How can an antibody grip a surface where greasy side chains sit among charged ones? This site on a bacterial HNH domain-containing protein combines a helix with loops, and offers tryptophans and an isoleucine alongside arginines, lysines, an aspartate and exposed backbone. A binder has to cover nonpolar surface without burying polar groups that lack partners.

Target sequence: MAFSDEVVRQAWIRAGGKCECKRTTHNHYYGRCNKDLVWENRGREEGRGAWEAHHISSTGGDTLSNCEILCWDCHRQTF

Starting antibody Fv: VH: QVQLVQSGAEVKKPGSSVKVSCKASGGDFTLHPFHWVRQAPGQGLEWIGRIMALVGVTNYNQKFKGRATITADKSTSTAYMELSSLRSEDTAVYYCARPDFYNLLILEYWGQGTLVTVSS VL: QIQLTQSPSSLSASVGDRVTITCSASSSVRDIYWYQQKPGKAPKAWIYYTDELESGVPSRFSGSGSGTDYTLTISSLQPEDFATYYCQQSKDYIWTFGGGTKVEIK

The predicted pose of the binder on its target:
């Protein structure tokens, strides 16, 4: 499963260039993580602003509503 | 090629409203957030708010909540900021600005500014 | 919500001087963004992600910091660097600017 470029670009704009994670089990404060992200660092496993376009539901579609922009820390914690 | 062209200077009386326009070219208008920032004579920059038309969200500096309204018209590629109940301290240059797609956390493109003068 | 306090509010310096401007946040922020503004003109994006120079910004400029304390440094001041510099943050959806630091010729 892979999001289209258009879905990822729209999710990036929705995210405001920041991590969208709201999971309370991750190492961030109440509410959204909001870590600043670097567009060019998509898919990097570490480093400043590394991030991924994550499927909220593993069985969901490649849609904007199922696309979540996550920093490297938050994405790694979904494994 | 990104250009932000603002409406002309305005002179307003206290208690009235002003609506400043910002016409954008060189990109997908709906895709980009638009910000409004003002600067009173001899003073610093003050963020008013932004609109993210893609998702229908606006955010405002608390100082301006209740007085500022930011809107967008996709058909004309124009963002607007309306400020009501004007006071003399609202005299400032009003800028529209937007980030580059790749760096949404800094304002890369700025309009020429619109001077709004509030006087009796 | 997060207040940014710049120091100094103004300074006078000579061409060739090393200049350091500080930006202190009222609570921890992720990164600080800097703008240069010359009189009568709109601000220009200058430094993003705390230490990354925008295209066309001379290498004598640098940014650093973390948490609440950030700096912009000019290693050897040039005539074109006389301007006002603003820091900015956007931790949540509410953006704030510092009060500015005016760099003037001595």
């Amino acid at each position: 499963m892979a999001f289209s470029d258009e879905v990822v670009r729209q999710a990036w704009i929705r995210a405001g260039g920041k991590c969208e994670c709201k999971r309370t089990t991750h190492n961030h404060y109440y509410g959204r993580c909001n870590k600043d992200l670097v567009w060019e660092n998509r898919g990097r496993e570490e480093g400043r602003g590394a991030w991924e376009a994550h499927h909220i539901s593993s069985t969901g579609g490649d849609t904007l509503s199922n696309c979540e922009i996550l920093c490297w820390d938050c994405h790694r914690q979904t494994f | 090629q990104v250009q932000l062209v603002q409406s002309g200077a305005e002179v307003k009386k206290p208690g009235s409203s002003v609506k400043v326009s910002c016409k954008a070219s060189g990109g997908d208008f709906t895709l980009h957030p638009f910000h409004w920032v003002r600067q009173a004579p001899g003073q610093g920059l003050e963020w008013i708010g932004r609109i993210m038309a893609l998702v229908g969200v606006t955010n405002y500096n608390q100082k301006f909540k209740g007085r500022a309204t930011i809107t967008a018209d996709k058909s004309t590629s124009t963002a607007y900021m309306e400020l009501s109940s004007l006071r003399s301290e609202d005299t400032a240059v009003y800028y529209c600005a937007r980030p580059d797609f790749y760096n949404l956390l800094i304002l890369e493109y700025w309009g020429q500014g619109t001077l709004v003068t509030v006087s009796s | 919500q997060i207040q940014l306090t710049q120091s100094p509010s103004s300074l006078s310096a000579s061409v060739g001087d090393r200049v350091t401007i500080t930006c202190s946040a009222s609570s921890s922020v992720r990164d600080i963004y800097w703008y240069q503004q010359k009189p009568g003109k709109a601000p220009k994006a200058w430094i993003y992600y705390t230490d990354e120079l925008e295209s066309g910004v001379p290498s004598r400029f640098s940014g650093s910091g973390s948490g609440t304390d950030y700096t912009l440094t000019i290693s050897s001041l040039q005539p074109e660097d006389f301007a006002t510099y603003y820091c900015q943050q956007s931790k949540d959806y509410i953006w704030t600017f510092g009060g500015g630091t005016k760099v003037e010729i001595k």

All structures and effects on binding described here come from a prediction model, not from laboratory tests. Numbering is sequential along each chain rather than by an antibody scheme. Binder residues are marked VH or VL, and unmarked residues belong to the target. Each candidate is made from, and compared with, the best design so far, called the reference.

Problem: Could you say whether VL R30Y is a favourable change for binding the target?

Solution: Yes, it is predicted to be highly favourable. In CDR-L1, VL Arg30 hydrogen-bonds to the Cys33 backbone and lies against Lys35. Tyrosine keeps both contacts and also covers Asn34 and Asp36, while VL Tyr49 gains packing against Leu37. A broad, neutral ring probably suits this loop better than a flexible cation beside a lysine. This candidate becomes the reference.

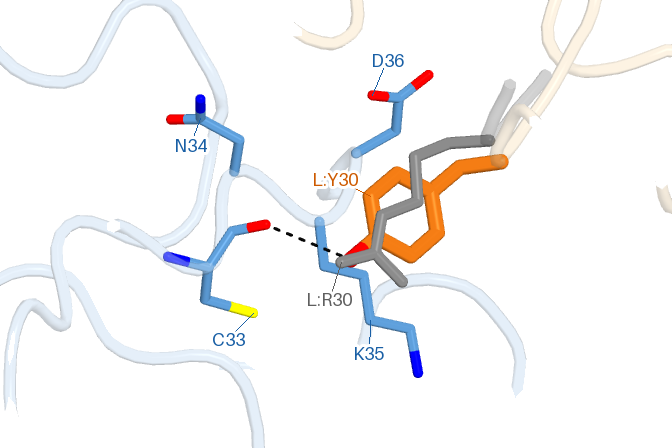
VL R30Y beside Cys33 to Asp36, with the old side chain gray, the new one orange and target residues blue. In every panel, a dashed line is a polar contact in that particular model; the text counts only contacts that most of the models share.

Problem: Would the VH L104V candidate be expected to bind less well than the reference?

Solution: Yes, much weaker binding is predicted. VH Leu104 in CDR-H3 nestles against Trp12, Ile13, Gly16 and Gly17. The candidate cannot be placed reliably, so its contacts are unknown, but valine may be too short to fill this space. Leucine stays.

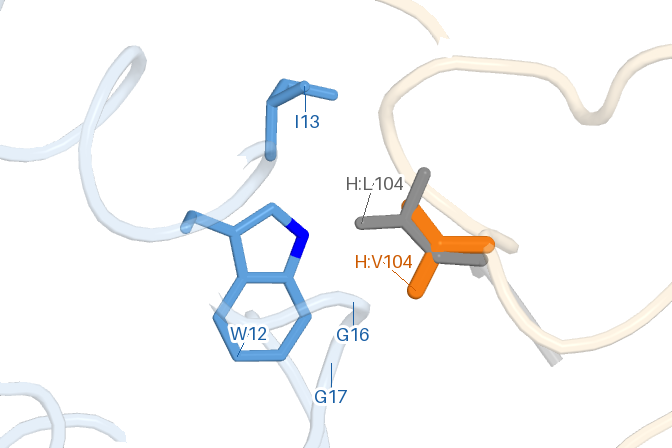
VH L104V with Trp12, Ile13, Gly16 and Gly17.

Problem: Are VH L31I and VH L105H together positive, negative or null for affinity?

Solution: Null, most likely, according to the prediction. VH residue 31 in CDR-H1 only grazes the helix with either side chain. In CDR-H3, VH His105 retains leucine's packing against Lys18 and Asp36 and adds hydrogen bonds to the Gly17 and Leu37 backbones. These may merely repay the cost of stripping water from a polar ring. Neither substitution is kept.

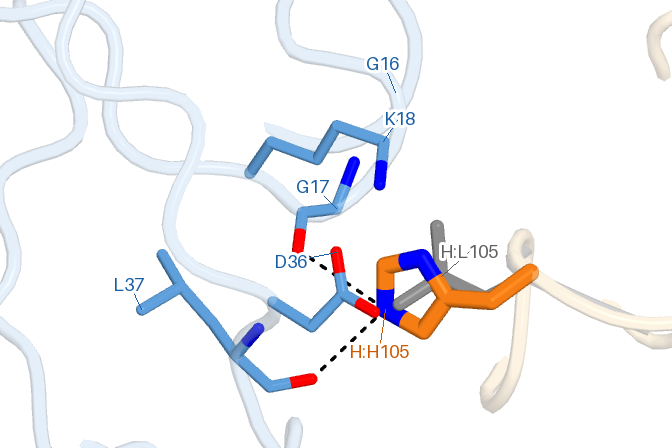
VH L105H with Gly17, Lys18, Asp36 and Leu37.

Problem: Is VH L104S with VL D31G a favourable change?

Solution: No, it is predicted to be very unfavourable, and no dependable complex emerges. Glycine removes the like-charge pairing of VL Asp31 with Asp36, while serine gives up the nonpolar bulk of VH Leu104. The valine result suggests that the latter loss could suffice, but the effects are not separated. The reference stands.

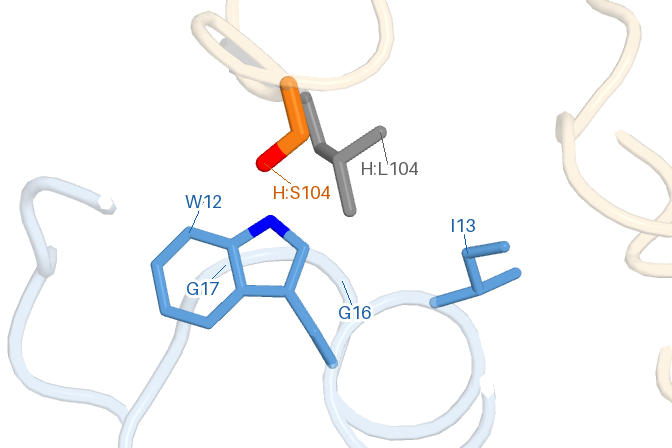
VH L104S with Trp12, Ile13, Gly16 and Gly17.

Problem: Should VH L105Y be expected to weaken binding?

Solution: Yes, a large loss is expected. VH Leu105 rests against Lys18 and Asp36, whereas the tyrosine candidate has no trustworthy placement. Since histidine is tolerated here, the likelier obstacle is tyrosine's size rather than a ring as such. Leucine is retained.

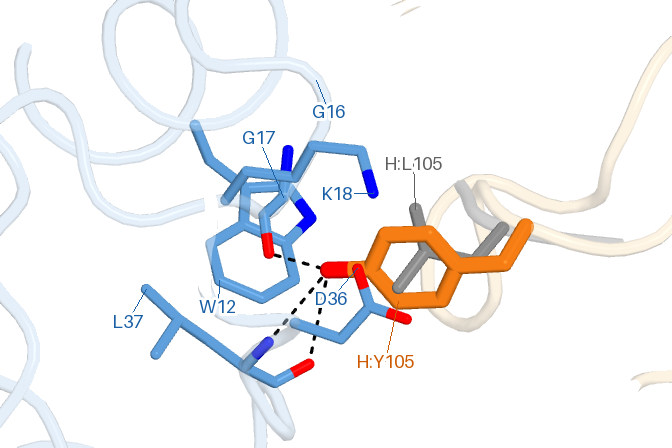
VH L105Y with Trp12, Gly17, Lys18, Asp36 and Leu37.

Problem: How would you rate VL K91Y for affinity: positive, negative or null?

Solution: Most likely positive, with a large predicted gain. Both residues at this CDR-L3 position make a backbone hydrogen bond with Asn34, and VL Ser90 loses a hydrogen bond to Lys18, so the contacts do not explain the gain. Removing a positive charge near a basic surface may help. This candidate is the new reference.

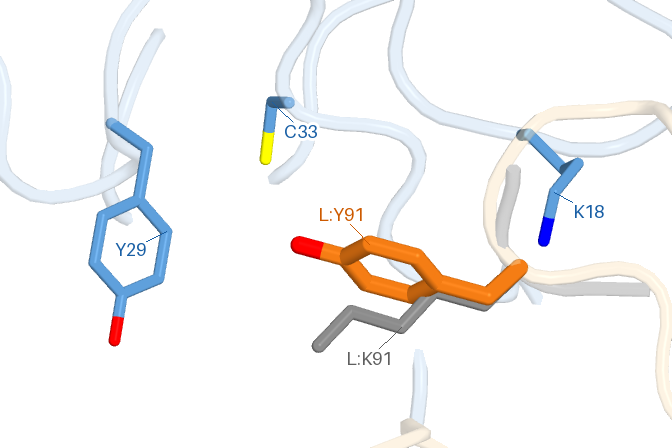
VL K91Y with the target's Lys18, Tyr29 and Cys33.

Problem: Would you call VL Y30Q favourable for binding?

Solution: No, it is modelled as strongly unfavourable. Glutamine still meets Lys35 and Asp36, but its hydrogen bond goes to the backbone of Asp36 instead of Cys33. Packing against Asn34 disappears, as does that of VL Tyr49 against Leu37. Tyrosine seems to offer both reach and coverage, and it stays.

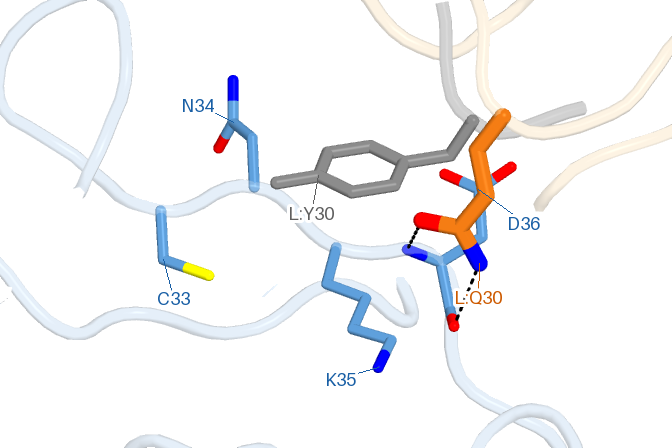
VL Y30Q with Cys33, Asn34, Lys35 and Asp36.

Problem: Is weaker binding to be expected from VH H32Q with VH P33I?

Solution: No, better binding is predicted. In CDR-H1, VH Pro33 only brushes Ile13, whereas isoleucine packs against it. VH residue 32 has no lasting contact in either form. Elsewhere, VH Tyr102 gains a hydrogen bond to Arg9 and VH Val55 leaves Arg14. Fuller burial of Ile13 is a plausible cause, although neither substitution is tested alone. Both enter the reference.

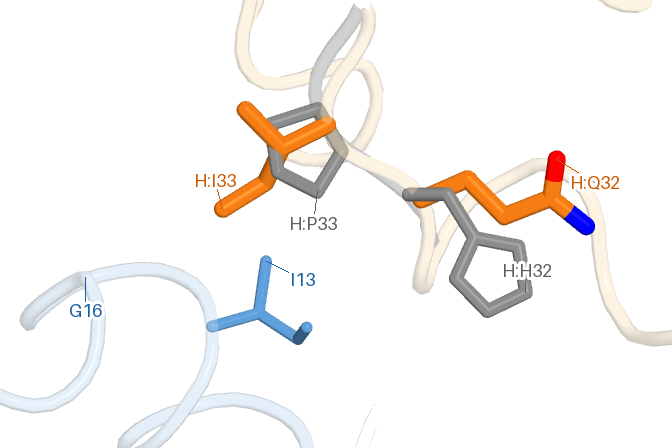
VH P33I and VH H32Q with Ile13 and Gly16.

Problem: Is VH M52V positive, negative or null for affinity?

Solution: Most likely null, as computed. In CDR-H2, methionine lies along Arg14, while valine meets Ile13 instead. VH Ile33 loses its own contact with Ile13, and VL Tyr91 gains a backbone hydrogen bond with Lys18. The exchanges appear to cancel, and methionine remains.

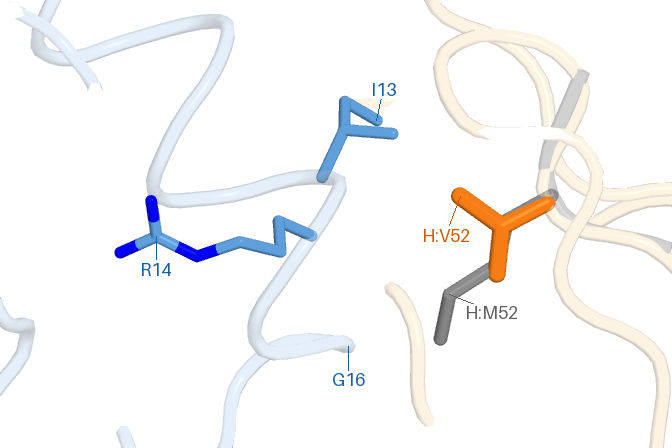
VH M52V with Ile13, Arg14 and Gly16.

Problem: Could you say whether VH I33L with VH F101Y favours binding?

Solution: No, the prediction is sharply unfavourable. VH Phe101 in CDR-H3 contacts Arg9, Trp12, Ile13 and Trp39. Tyrosine keeps the backbone hydrogen bond with Trp12 but packs only against Arg9 and Trp39, and VH Leu33 falls away from Ile13. Arg9 trades its hydrogen bond with VH Tyr102 for one with VH Thr30 and a salt bridge with VH Asp28. These polar gains apparently cannot replace the nonpolar packing lost across both positions. The pair is dropped.

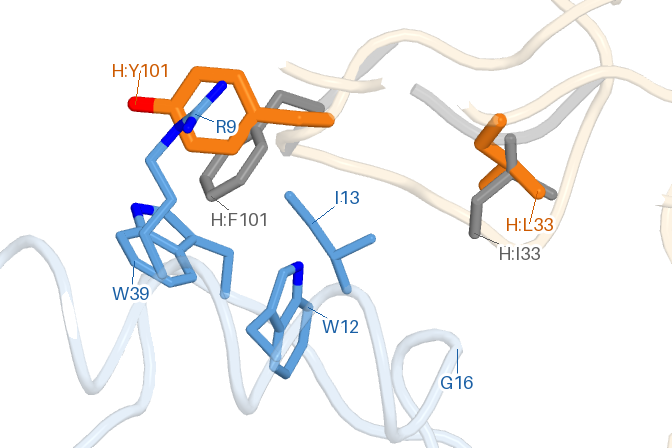
VH F101Y and VH I33L with Arg9, Trp12, Ile13 and Trp39.

Problem: Is a candidate with VH I33G and VL Y49S predicted to bind less well than the reference?

Solution: Yes, far weaker binding is predicted. Glycine has no side chain to offer Ile13. In CDR-L2, VL Tyr49 spans Asp36, Leu37, Val38 and Arg48 and hydrogen-bonds to the Leu37 backbone, while serine just skims Val38 and Arg48. Arg48 switches its salt bridge from VL Glu52 to VL Asp31, among other shifts. Lost packing at either position could be responsible, and neither substitution is adopted.

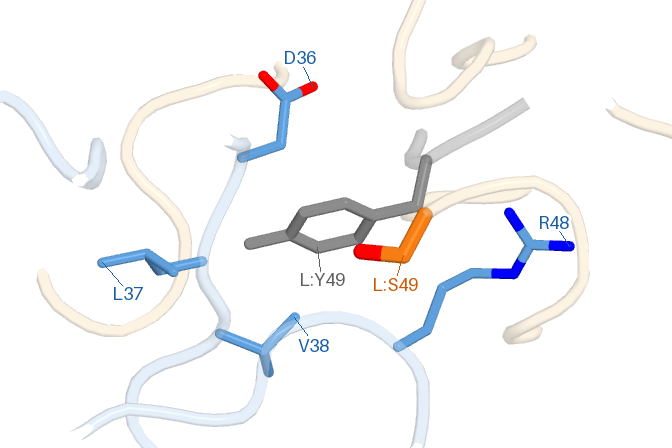
VL Y49S with Asp36, Leu37, Val38 and Arg48.

Problem: How does VH F101K with VH L104W rate: positive, negative or null?

Solution: Negative, most likely, and by a wide predicted margin. Both original residues cover Trp12 and Ile13, and the model finds no convincing arrangement for their replacements. Lysine may be repelled by Arg9 and tryptophan may crowd the surface, but their shares are unknown. The reference is unchanged.

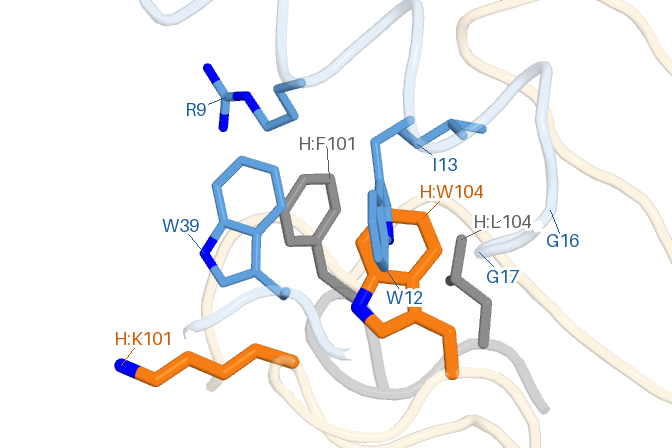
VH L104W and VH F101K with Arg9, Trp12, Ile13 and Trp39.

Problem: Is VH L54Y with VL Y33K favourable for binding?

Solution: No, it is computed to be very unfavourable. VH Leu54 in CDR-H2 sits against Gln10 and Ile13, whereas tyrosine hardly reaches Ile13. In CDR-L1, lysine replaces the hydrogen bond from VL Tyr33 to Asp36 with a salt bridge. VL Tyr91 gains contacts, but VH Ile33 and VH Leu104 lose Ile13, and VH Tyr102 loses its bond to Arg9. Reduced contact with the helix probably outweighs the gains. Both substitutions are set aside.

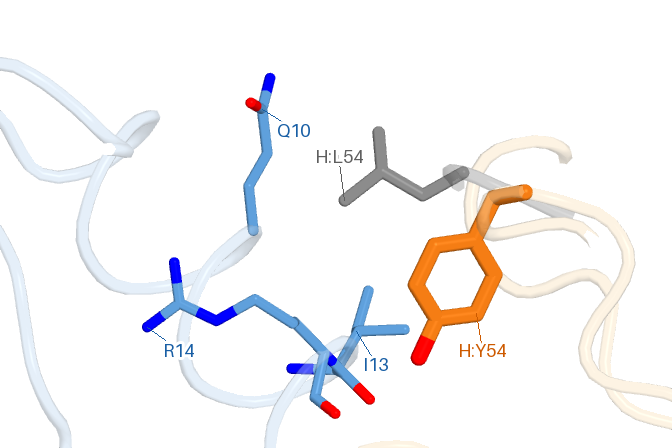
VH L54Y with Gln10, Ile13 and Arg14.

Problem: Would one expect VH F101D to lower affinity?

Solution: Yes, weaker binding is expected. Aspartate makes only glancing contact with Arg9 and Ile13 and abandons both tryptophans, although VH Tyr102 takes up a backbone hydrogen bond with Trp12. VH Leu104 also loses Gly17, and VL Tyr91 its bond with Asn34. No salt bridge to Arg9 appears, and the patch seems to prefer a nonpolar ring. Phenylalanine stays.

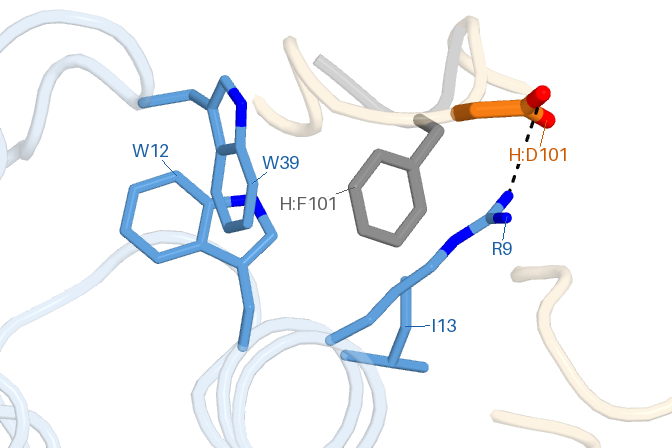
VH F101D with Arg9, Trp12, Ile13 and Trp39.

Problem: Would you rate VH V55D positive, negative or null?

Solution: Null is the likeliest prediction. VH Val55 in CDR-H2 has no persistent contact in the reference, and aspartate only brushes Arg14. An exposed charge at the rim probably remains hydrated and contributes little. Valine is kept.

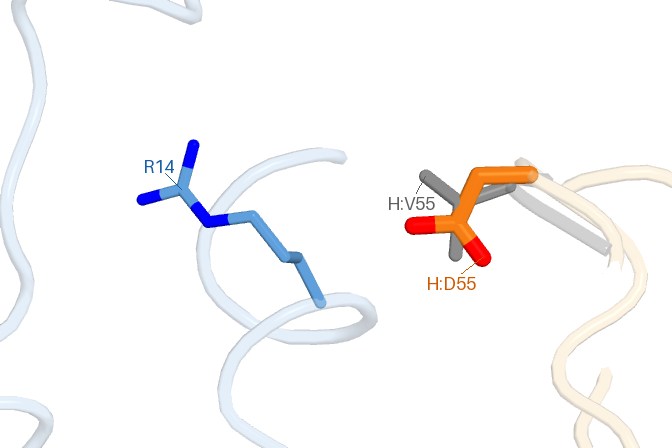
VH V55D with Arg14.

Problem: Could you say whether VH L54I with VL Y30D is a favourable change?

Solution: No, it is predicted to be unfavourable. VH Ile54 loses leucine's contacts with Gln10 and Ile13, and VH Leu104 also leaves Ile13, though VH Val55 regains Arg14. VL Asp30 gives up Cys33, Asn34 and Lys35 to hydrogen-bond with the Asp36 backbone, bringing like charges together. Lost packing and repulsion may both contribute. The reference stands.

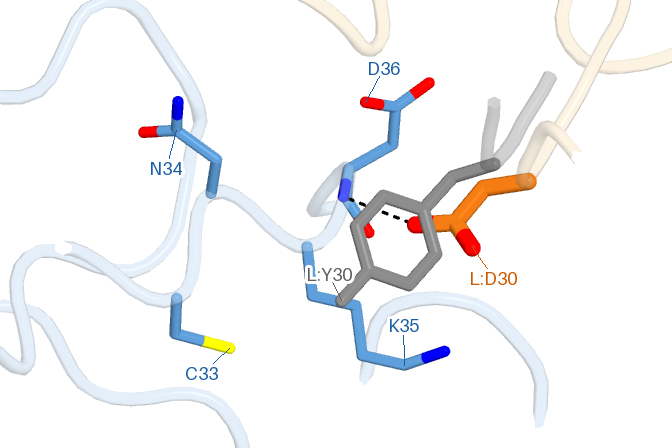
VL Y30D with Cys33, Asn34, Lys35 and Asp36.

The best design overall carries VL R30Y, VL K91Y, VH H32Q and VH P33I. It is predicted to bind far better than the start, and its interface is modelled with confidence.

Final sequence: VH: QVQLVQSGAEVKKPGSSVKVSCKASGGDFTLQIFHWVRQAPGQGLEWIGRIMALVGVTNYNQKFKGRATITADKSTSTAYMELSSLRSEDTAVYYCARPDFYNLLILEYWGQGTLVTVSS VL: QIQLTQSPSSLSASVGDRVTITCSASSSVYDIYWYQQKPGKAPKAWIYYTDELESGVPSRFSGSGSGTDYTLTISSLQPEDFATYYCQQSYDYIWTFGGGTKVEIK

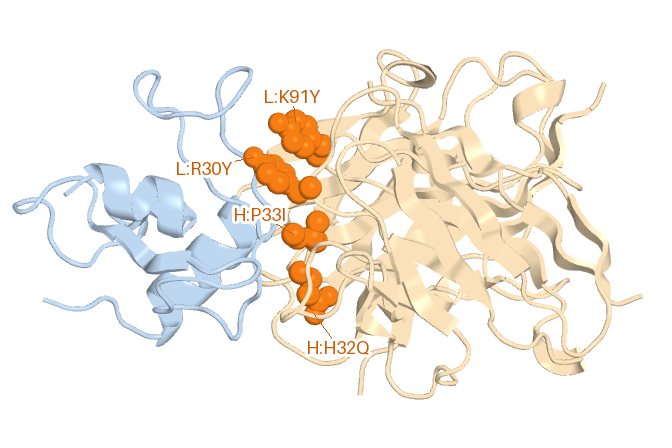
The final complex, with the target pale blue, the binder pale orange and side chains that differ from the start as orange spheres.

Against this target, the predictions favour well-fitted nonpolar side chains around Trp12, Ile13 and Trp39. VH Phe101 and VH Leu104 form the centre, supported by VH Ile33 and VH Leu54, whose evidence comes only from paired substitutions. Along the loops they favour tyrosines that pack or hydrogen-bond, most clearly VL Tyr30 and, less directly, VL Tyr33 and VL Tyr49. Tyrosine is also preferred to lysine at VL 91, for uncertain reasons. VL Asp51 and VL Glu52 supply acidic partners for Arg48, though neither is varied.

The predictions tolerate the changes tried at VH 31, 52 and 55, and histidine at VH 105. They disfavour shortening VH Leu104, placing a charge at VH 101, enlarging VH 105 to tyrosine, and giving up close packing in exchange for a new hydrogen bond or salt bridge.